Designing a minibinder for a BON domain protein

The target is a BON domain-containing protein from Latescibacteria bacterium DG_63, possibly just one domain of it. Its site is one face of a helix and the nearby loops.

Target sequence: MSVEDYRINAQVRAALVRRWIDTSRLHVGTVNRVVYLNGVLCQTYRPRRDDAKDEINSMLSLIKKVEHDIKAIQGVRDVVFGLTNFKKRGGKWRVVARM

Starting binder, 94 residues: DIPRRLYRDFEEEMIRQAKFLMKRAGKKKSKKVKRALRFFRRKLRKIYRKYRKSRDEEEFLKQLNRLIEQFAEIMGRFLKELEEEEEEEEEEEQ

This is the structural model for those sequences.
């Protein structure tokens, strides 16, 4: 891992912390300025909502913001997601598990 | 200087999150959050001072990555405890 990859990794982790992401369920790695996020993307504490549609919309808002923040980091070439609770189809995020 | 910028930015974020938790917490929990904030700020300052002497950017970034992860875990636990306490209080008032 290069010094630049360590910097990018630190900035990615800081961005996740800003959004209260539970980093214990997520692996964050950066190799050759490509960011890899693998695992479960969820906030540290998110009470279950009564309306499933509201919960799904909130989760979609979260992943979109996370993707945007990471892509904005200087030097990032690409972001690769290996998430178990989200899937990207046709450039559009979908929730596949609410946990 | 990238390490200096990261040091400053993360310190600001730690303070912001601790203040958020203290505003929601009772007096006892606020003291715990404040102590944790002081601990993490002290650790951050130590790794930054080490960097200033050695100019070893890679080591600083490695240590910073570990510190961010530790901070996230601790603040996340405080948040979870606060949400649970708030839910209990709401149920008792009903």
């Amino acid at each position: 891992m290069s010094v630049e990859d360590y910097r990018i990794n630190a900035q990615v982790r800081a961005a996740l912390v800003r959004r209260w992401i539970d980093t214990s369920r997520l692996h964050v790695g950066t190799v050759n300025r490509v960011v890899y996020l693998n695992g479960v993307l969820c906030q540290t504490y998110r009470p279950r909502r009564d309306d499933a549609k509201d919960e799904i919309n909130s989760m979609l808002s979260l992943i979109k913001k996370v993707e945007h923040d990471i892509k904005a980091i200087q030097g990032v070439r690409d972001v690769v997601f290996g998430l178990t609770n989200f899937k990207k189809r046709g450039g559009k995020w979908r929730v596949v598990a609410r946990m | 200087d990238i390490p200096r910028r990261l040091y400053r930015d993360f310190e600001e974020e730690m303070i912001r999150q601790a203040k958020f938790l203290m505003k929601r917490a009772g007096k006892k929990k606020s003291k715990k959050v404040k102590r944790a904030l002081r601990f993490f700020r002290r650790k951050l300052r130590k790794i930054y001072r080490k960097y200033r002497k050695s100019r070893d950017e890679e080591e600083f970034l490695k240590q910073l990555n570990r510190l961010i992860e530790q901070f996230a875990e601790i603040m996340g636990r405080f948040l979870k405890e606060l949400e649970e306490e708030e839910e209990e209080e709401e149920e008792e008032e009903q």

The binder's first and third helices lie against the target helix from Val3 to Arg18, and reach the target's loop residues Trp20 and Tyr45. Every structure and every verdict on binding here is computed, not measured. Each design is made from, and compared with, the best so far, called the incumbent.

1. Problem: Does F20S+L21F make the binder less effective at binding the target? Solution: Yes, it is predicted to be far less effective. Binder Phe20 and Leu21, in the first helix, both rest against target Trp20, and the variant has no reliable pose. Shrinking one and enlarging the other may spoil the fit around the indole ring, though their effects cannot be separated.

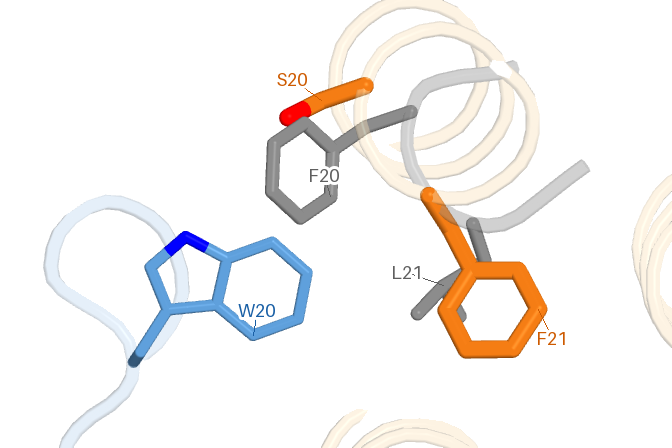
F20S+L21F beside target Trp20, with old side chains gray, new ones orange and target residues blue. These views use one predicted model apiece and draw its polar contacts as dashes; the discussion ignores those that don't recur across predictions.

2. Problem: What is the net effect on binding when the incumbent acquires Q17L? Solution: A large predicted loss. Binder Gln17 hydrogen-bonds to the backbone of target Val17 and lies against Trp20. Leucine cannot make that bond, which may be why this design finds no convincing placement.

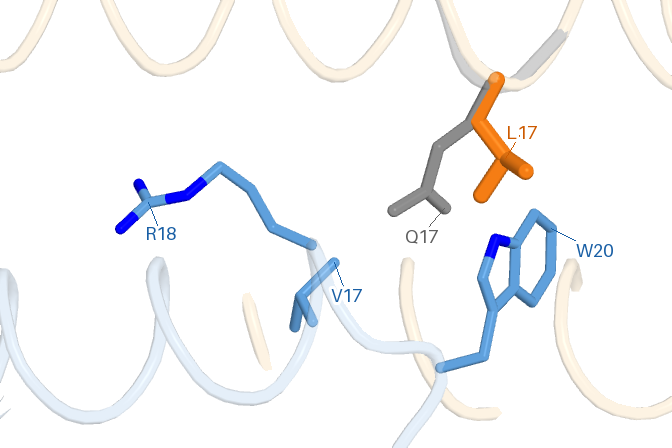
Q17L overlaid on the earlier pose, near target Val17, Arg18 and Trp20.

3. Problem: Can you tell me whether L21M+L61V improves affinity? Solution: No, predicted affinity drops sharply. Binder Leu21 touches target Trp20, while Leu61, in the third helix, sits on target Tyr6 and Arg7. The new pose is uncertain. Valine is shorter and less suited to helices, but the methionine could also be responsible.

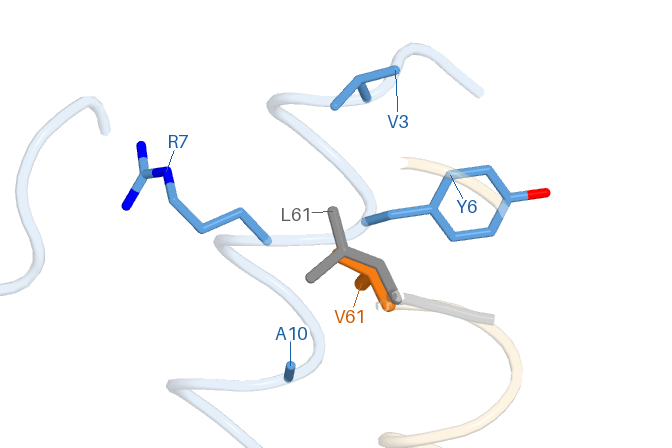
L61V overlaid on the earlier pose, near target Val3, Tyr6, Arg7 and Ala10.

4. Problem: Should K80P be avoided? Solution: Yes, computed binding falls steeply. Binder Lys80 has no lasting contact with the target, yet the variant fails to dock convincingly. Proline lacks a backbone amide hydrogen and probably distorts the third helix, which carries much of the interface.

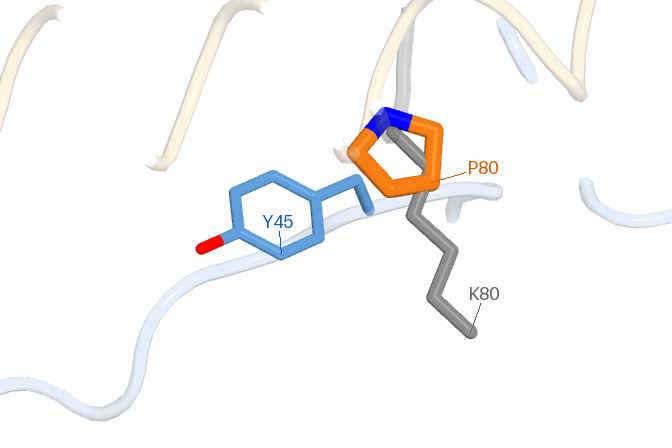
K80P overlaid on the earlier pose, near target Tyr45.

5. Problem: Does L61E render the binder less effective? Solution: Yes, much less, by prediction. Binder Leu61 covers target Tyr6 and Arg7, and with glutamate no dependable pose emerges. Despite the nearby arginine, this spot appears to favor nonpolar packing over a partly buried charge.

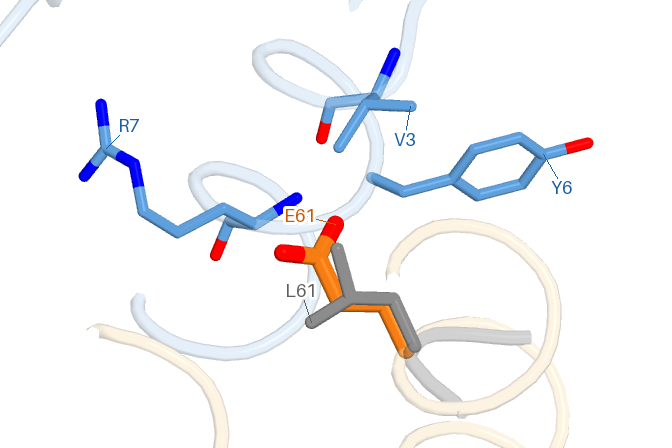
L61E overlaid on the earlier pose, near target Val3, Tyr6 and Arg7.

6. Problem: What does A72K+L79M do to binding overall? Solution: It brings a large computed loss. In the third helix, binder Ala72 grazes target Val17 and Thr23, and Leu79 leans on target Trp20. The variant has no trustworthy pose. A long, charged lysine may not fit where alanine sits, though this design does not isolate it.

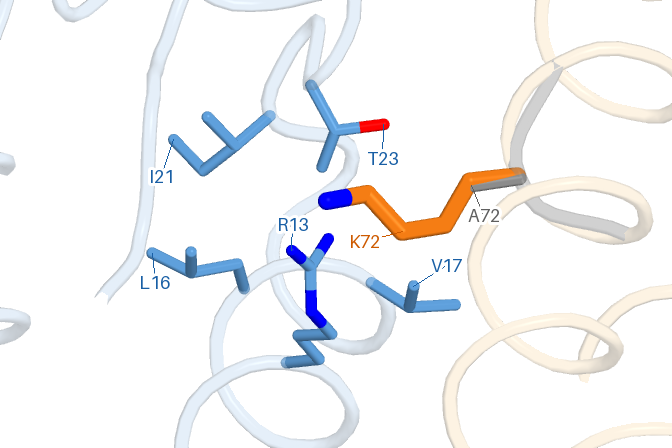
A72K overlaid on the earlier pose, near target Arg13, Val17 and Thr23.

7. Problem: Would you say that R8L+Q17L+G76R improves affinity? Solution: Yes, predicted affinity improves, and this becomes the incumbent. Binder Gly76 only brushes target Thr44, whereas Arg76 packs against Asp22 and Thr44, forms a salt bridge with Asp22 and hydrogen-bonds to Thr23. Binder Leu17 gives up the backbone bond but lies against target Val17 and Trp20, while binder Phe71 loses touch with Val17. Position 8 stays clear of the target. Since Q17L alone fares badly, Arg76 is a plausible source of the gain, but it is not tested apart from R8L.

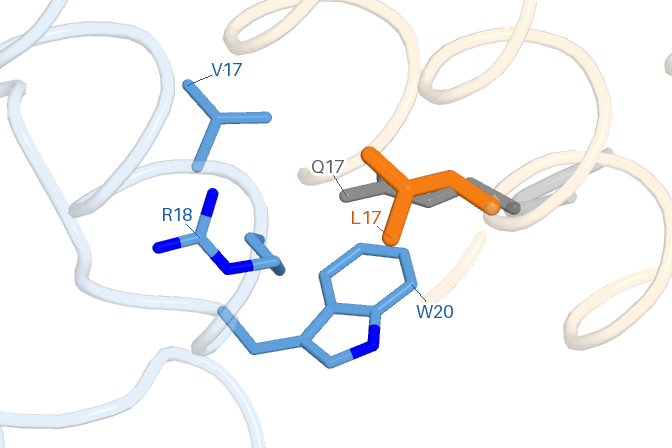
Q17L beside target Val17, Arg18 and Trp20.

8. Problem: Should Q94N be avoided? Solution: No, it boosts predicted binding and is carried forward. Neither glutamine nor asparagine at the binder's C-terminus steadily touches the target, and binder Arg24 stops packing against target Tyr45. The contacts do not explain this gain.

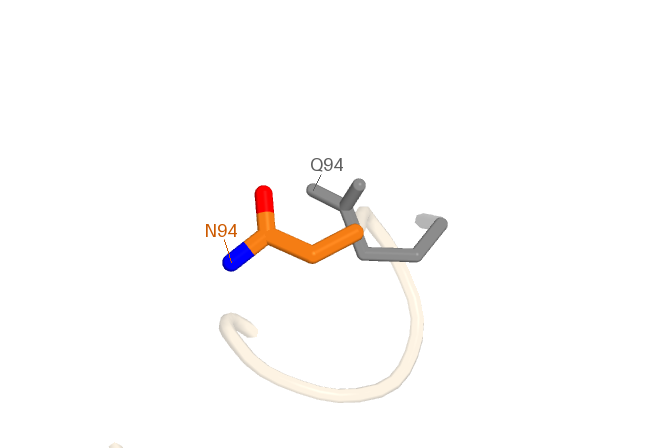
Q94N, with no target residue close enough to be drawn.

9. Problem: Does E83L make the binder less effective? Solution: No, it is predicted to be more effective, and joins the incumbent. Binder Glu83, late in the third helix, only skims target Thr44, Tyr45 and Arg46. Leu83 settles against Tyr45, whose aromatic ring plausibly suits a nonpolar neighbor.

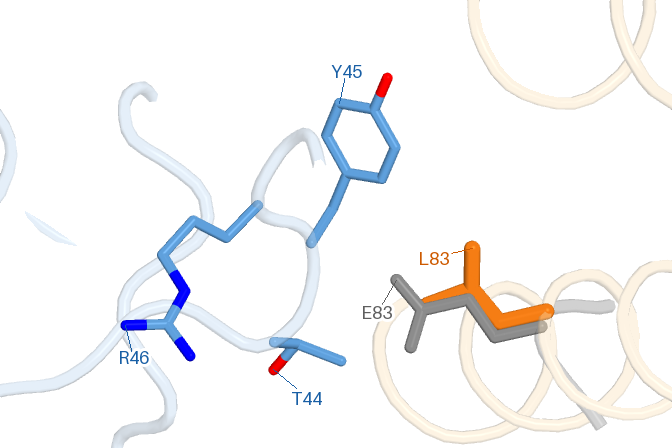
E83L beside target Thr44, Tyr45 and Arg46.

10. Problem: What is the net effect of R76E? Solution: A large loss in modelled binding. Binder Arg76 pairs with target Asp22 and rests on Thr44, and the glutamate variant cannot be placed reliably. Reversing the charge probably turns attraction to Asp22 into repulsion.

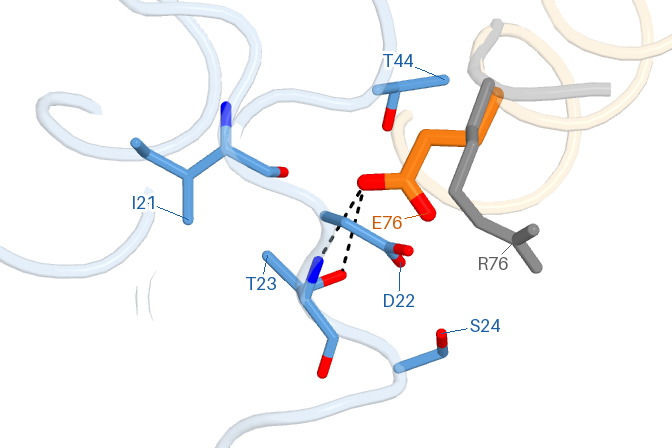
R76E overlaid on the earlier pose, near target Asp22, Thr23, Ser24 and Thr44.

11. Problem: Can you tell me whether L79M improves affinity? Solution: No, predicted affinity is about steady, so Leu79 stays. Both binder side chains pack against target Trp20, Thr44 and Tyr45, as suits nonpolar residues of similar size. This points toward A72K in design 6, although the incumbent has since changed.

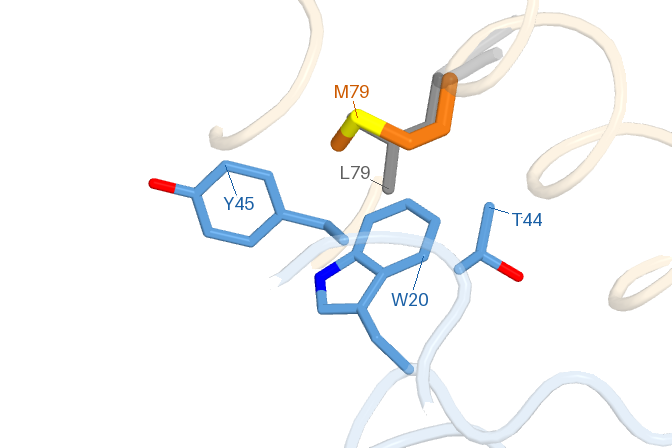
L79M beside target Trp20, Thr44 and Tyr45.

12. Problem: Should L61F+I68M be avoided? Solution: Yes, predicted binding drops heavily. Binder Phe61 still meets target Val3, Tyr6 and Arg7, and Met68 still meets Ala10, Arg13 and Ala14. Elsewhere, however, binder Glu57, Leu64 and Arg76 lose their packing on target Val3, Ala10 and Asp22, respectively. The altered shapes may unseat the third helix, though neither mutation can be singled out.

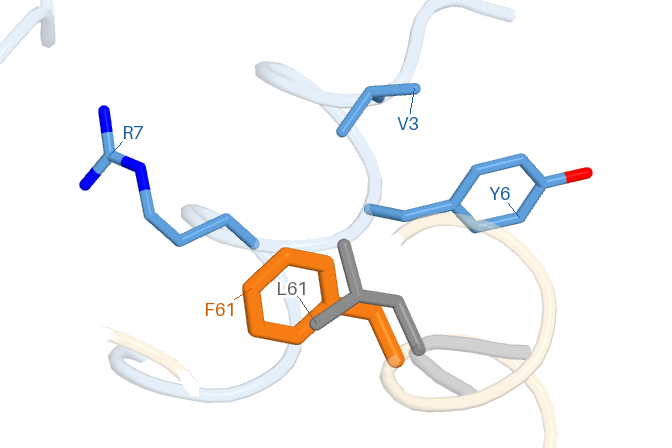
L61F beside target Val3, Tyr6 and Arg7.

13. Problem: Does D1S+E13I render the binder less effective? Solution: No, the prediction is more effective, and both mutations are kept. Binder position 1 stays away from the target. In the first helix, Glu13 lies against target Arg18, and Ile13 keeps that contact while adding Ala14. Broader nonpolar packing may explain the gain, but D1S could contribute.

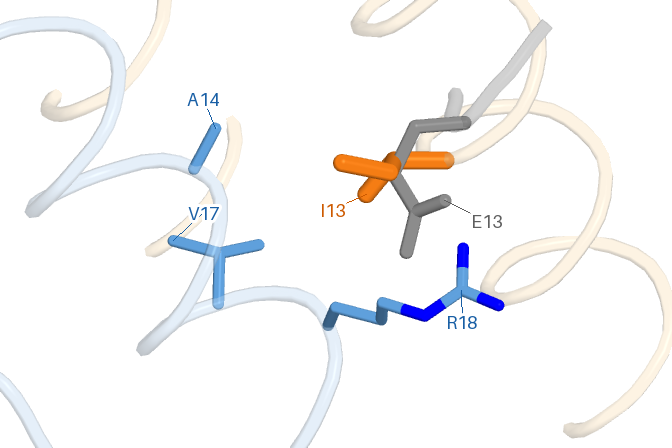
E13I beside target Ala14, Val17 and Arg18.

14. Problem: What is the net effect when the incumbent takes on M75V+R76Y? Solution: A large predicted loss. Binder Met75 touches target Trp20, and Arg76 engages Asp22, Thr23, Ser24 and Thr44. No credible pose remains. Valine has less reach and tyrosine cannot form the salt bridge, so either or both may be responsible.

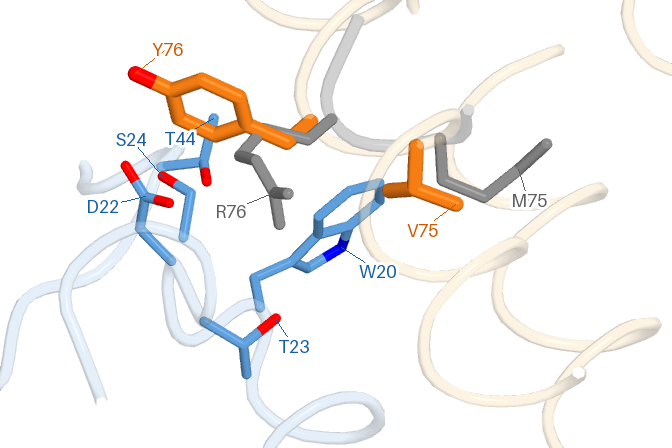
M75V+R76Y overlaid on the earlier pose, near target Trp20, Asp22, Thr23, Ser24 and Thr44.

15. Problem: Would you say that R16F+L21A improves affinity? Solution: No, computed affinity drops greatly. Binder Arg16 sits near the like-charged target Arg18, and Leu21 rests on Trp20. The variant adopts a different pose, with Phe16 on target His27, Val28, Gly29, Tyr36 and Asn38, and Ala21 without a stable partner. Less support for Trp20, or a new aromatic surface, may draw the binder away.

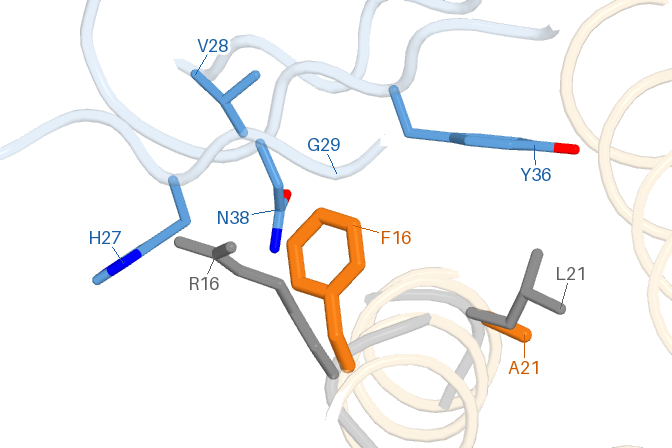
R16F+L21A with the old binder overlaid on the new pose, near target His27, Val28, Gly29, Tyr36 and Asn38.

16. Problem: Should E69D be avoided? Solution: Not necessarily; it is roughly neutral in the prediction, and Glu69 stays. From the binder's third helix, both acids pack against target Arg13 and form a salt bridge with it. Charge seems to matter more here than length.

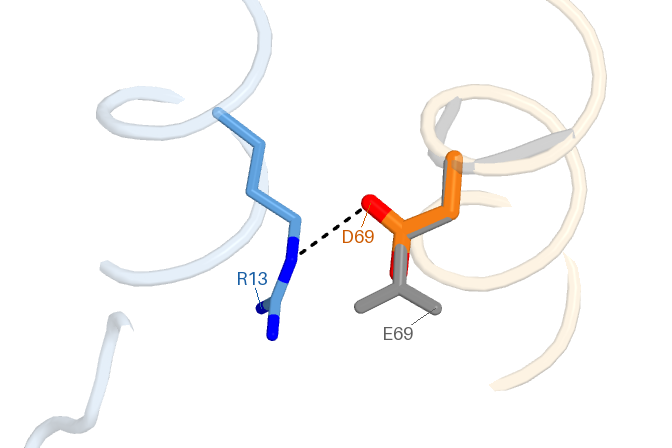
E69D beside target Arg13.

17. Problem: Does L17K+L79M+L83E make the binder less effective? Solution: No, it is predicted to be about equally effective, and the incumbent stands. Binder Lys17 keeps leucine's contacts with target Val17, Arg18 and Trp20 and adds a hydrogen bond to the Arg18 backbone. Met79 packs as Leu79 does, but Glu83 loosens from target Tyr45, and binder Lys80 leaves target Thr44. Binder Arg16 also moves clear of target Arg18. Gains and losses may cancel.

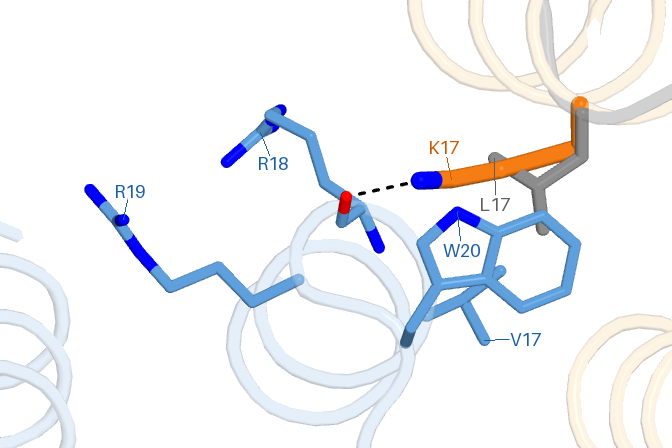
L17K beside target Val17, Arg18, Arg19 and Trp20.

The best overall is design 13, carrying D1S+R8L+E13I+Q17L+G76R+E83L+Q94N. It is predicted to bind far better than the start, with a confidently modelled interface.

Final binder: SIPRRLYLDFEEIMIRLAKFLMKRAGKKKSKKVKRALRFFRRKLRKIYRKYRKSRDEEEFLKQLNRLIEQFAEIMRRFLKELLEEEEEEEEEEN

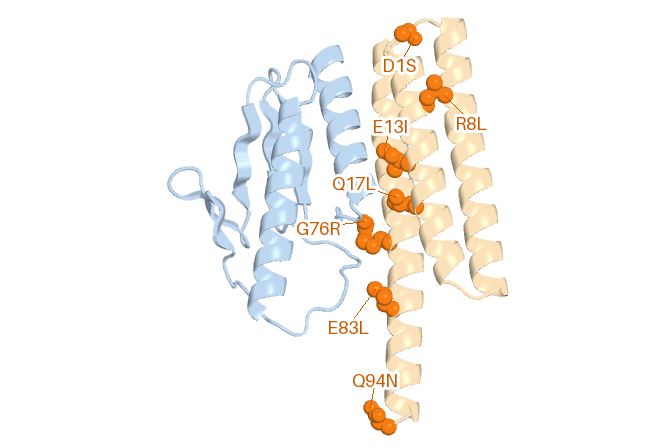
The final complex, target pale blue and binder pale orange, with side chains that differ from the start as orange spheres.

What does this target want? The predictions favor a nonpolar cradle for target Trp20, built from binder Leu17, Phe20, Leu21, Met75 and Leu79. Methionine also serves at 79, and lysine is tolerated at 17 alongside other mutations. Along the target helix, they favor binder Leu61 on Tyr6 and Arg7, with Ile68 and Ile13 around Ala14, while binder Asn65 keeps its hydrogen bonds to Asn9 and the backbone of Tyr6 and Ala10. They favor complementary charges, namely an acid at binder 69 for target Arg13 and arginine at 76 for target Asp22, and modestly prefer leucine at 83 against target Tyr45.

The predictions disfavor proline within the third helix, an acid at 61 or 76, and leucine at 17 introduced alone into the starting binder. Combinations that replace Phe20, Leu21, Leu61, Ile68 or Met75, or put lysine at 72, also fare much worse, although the share of each mutation is unresolved.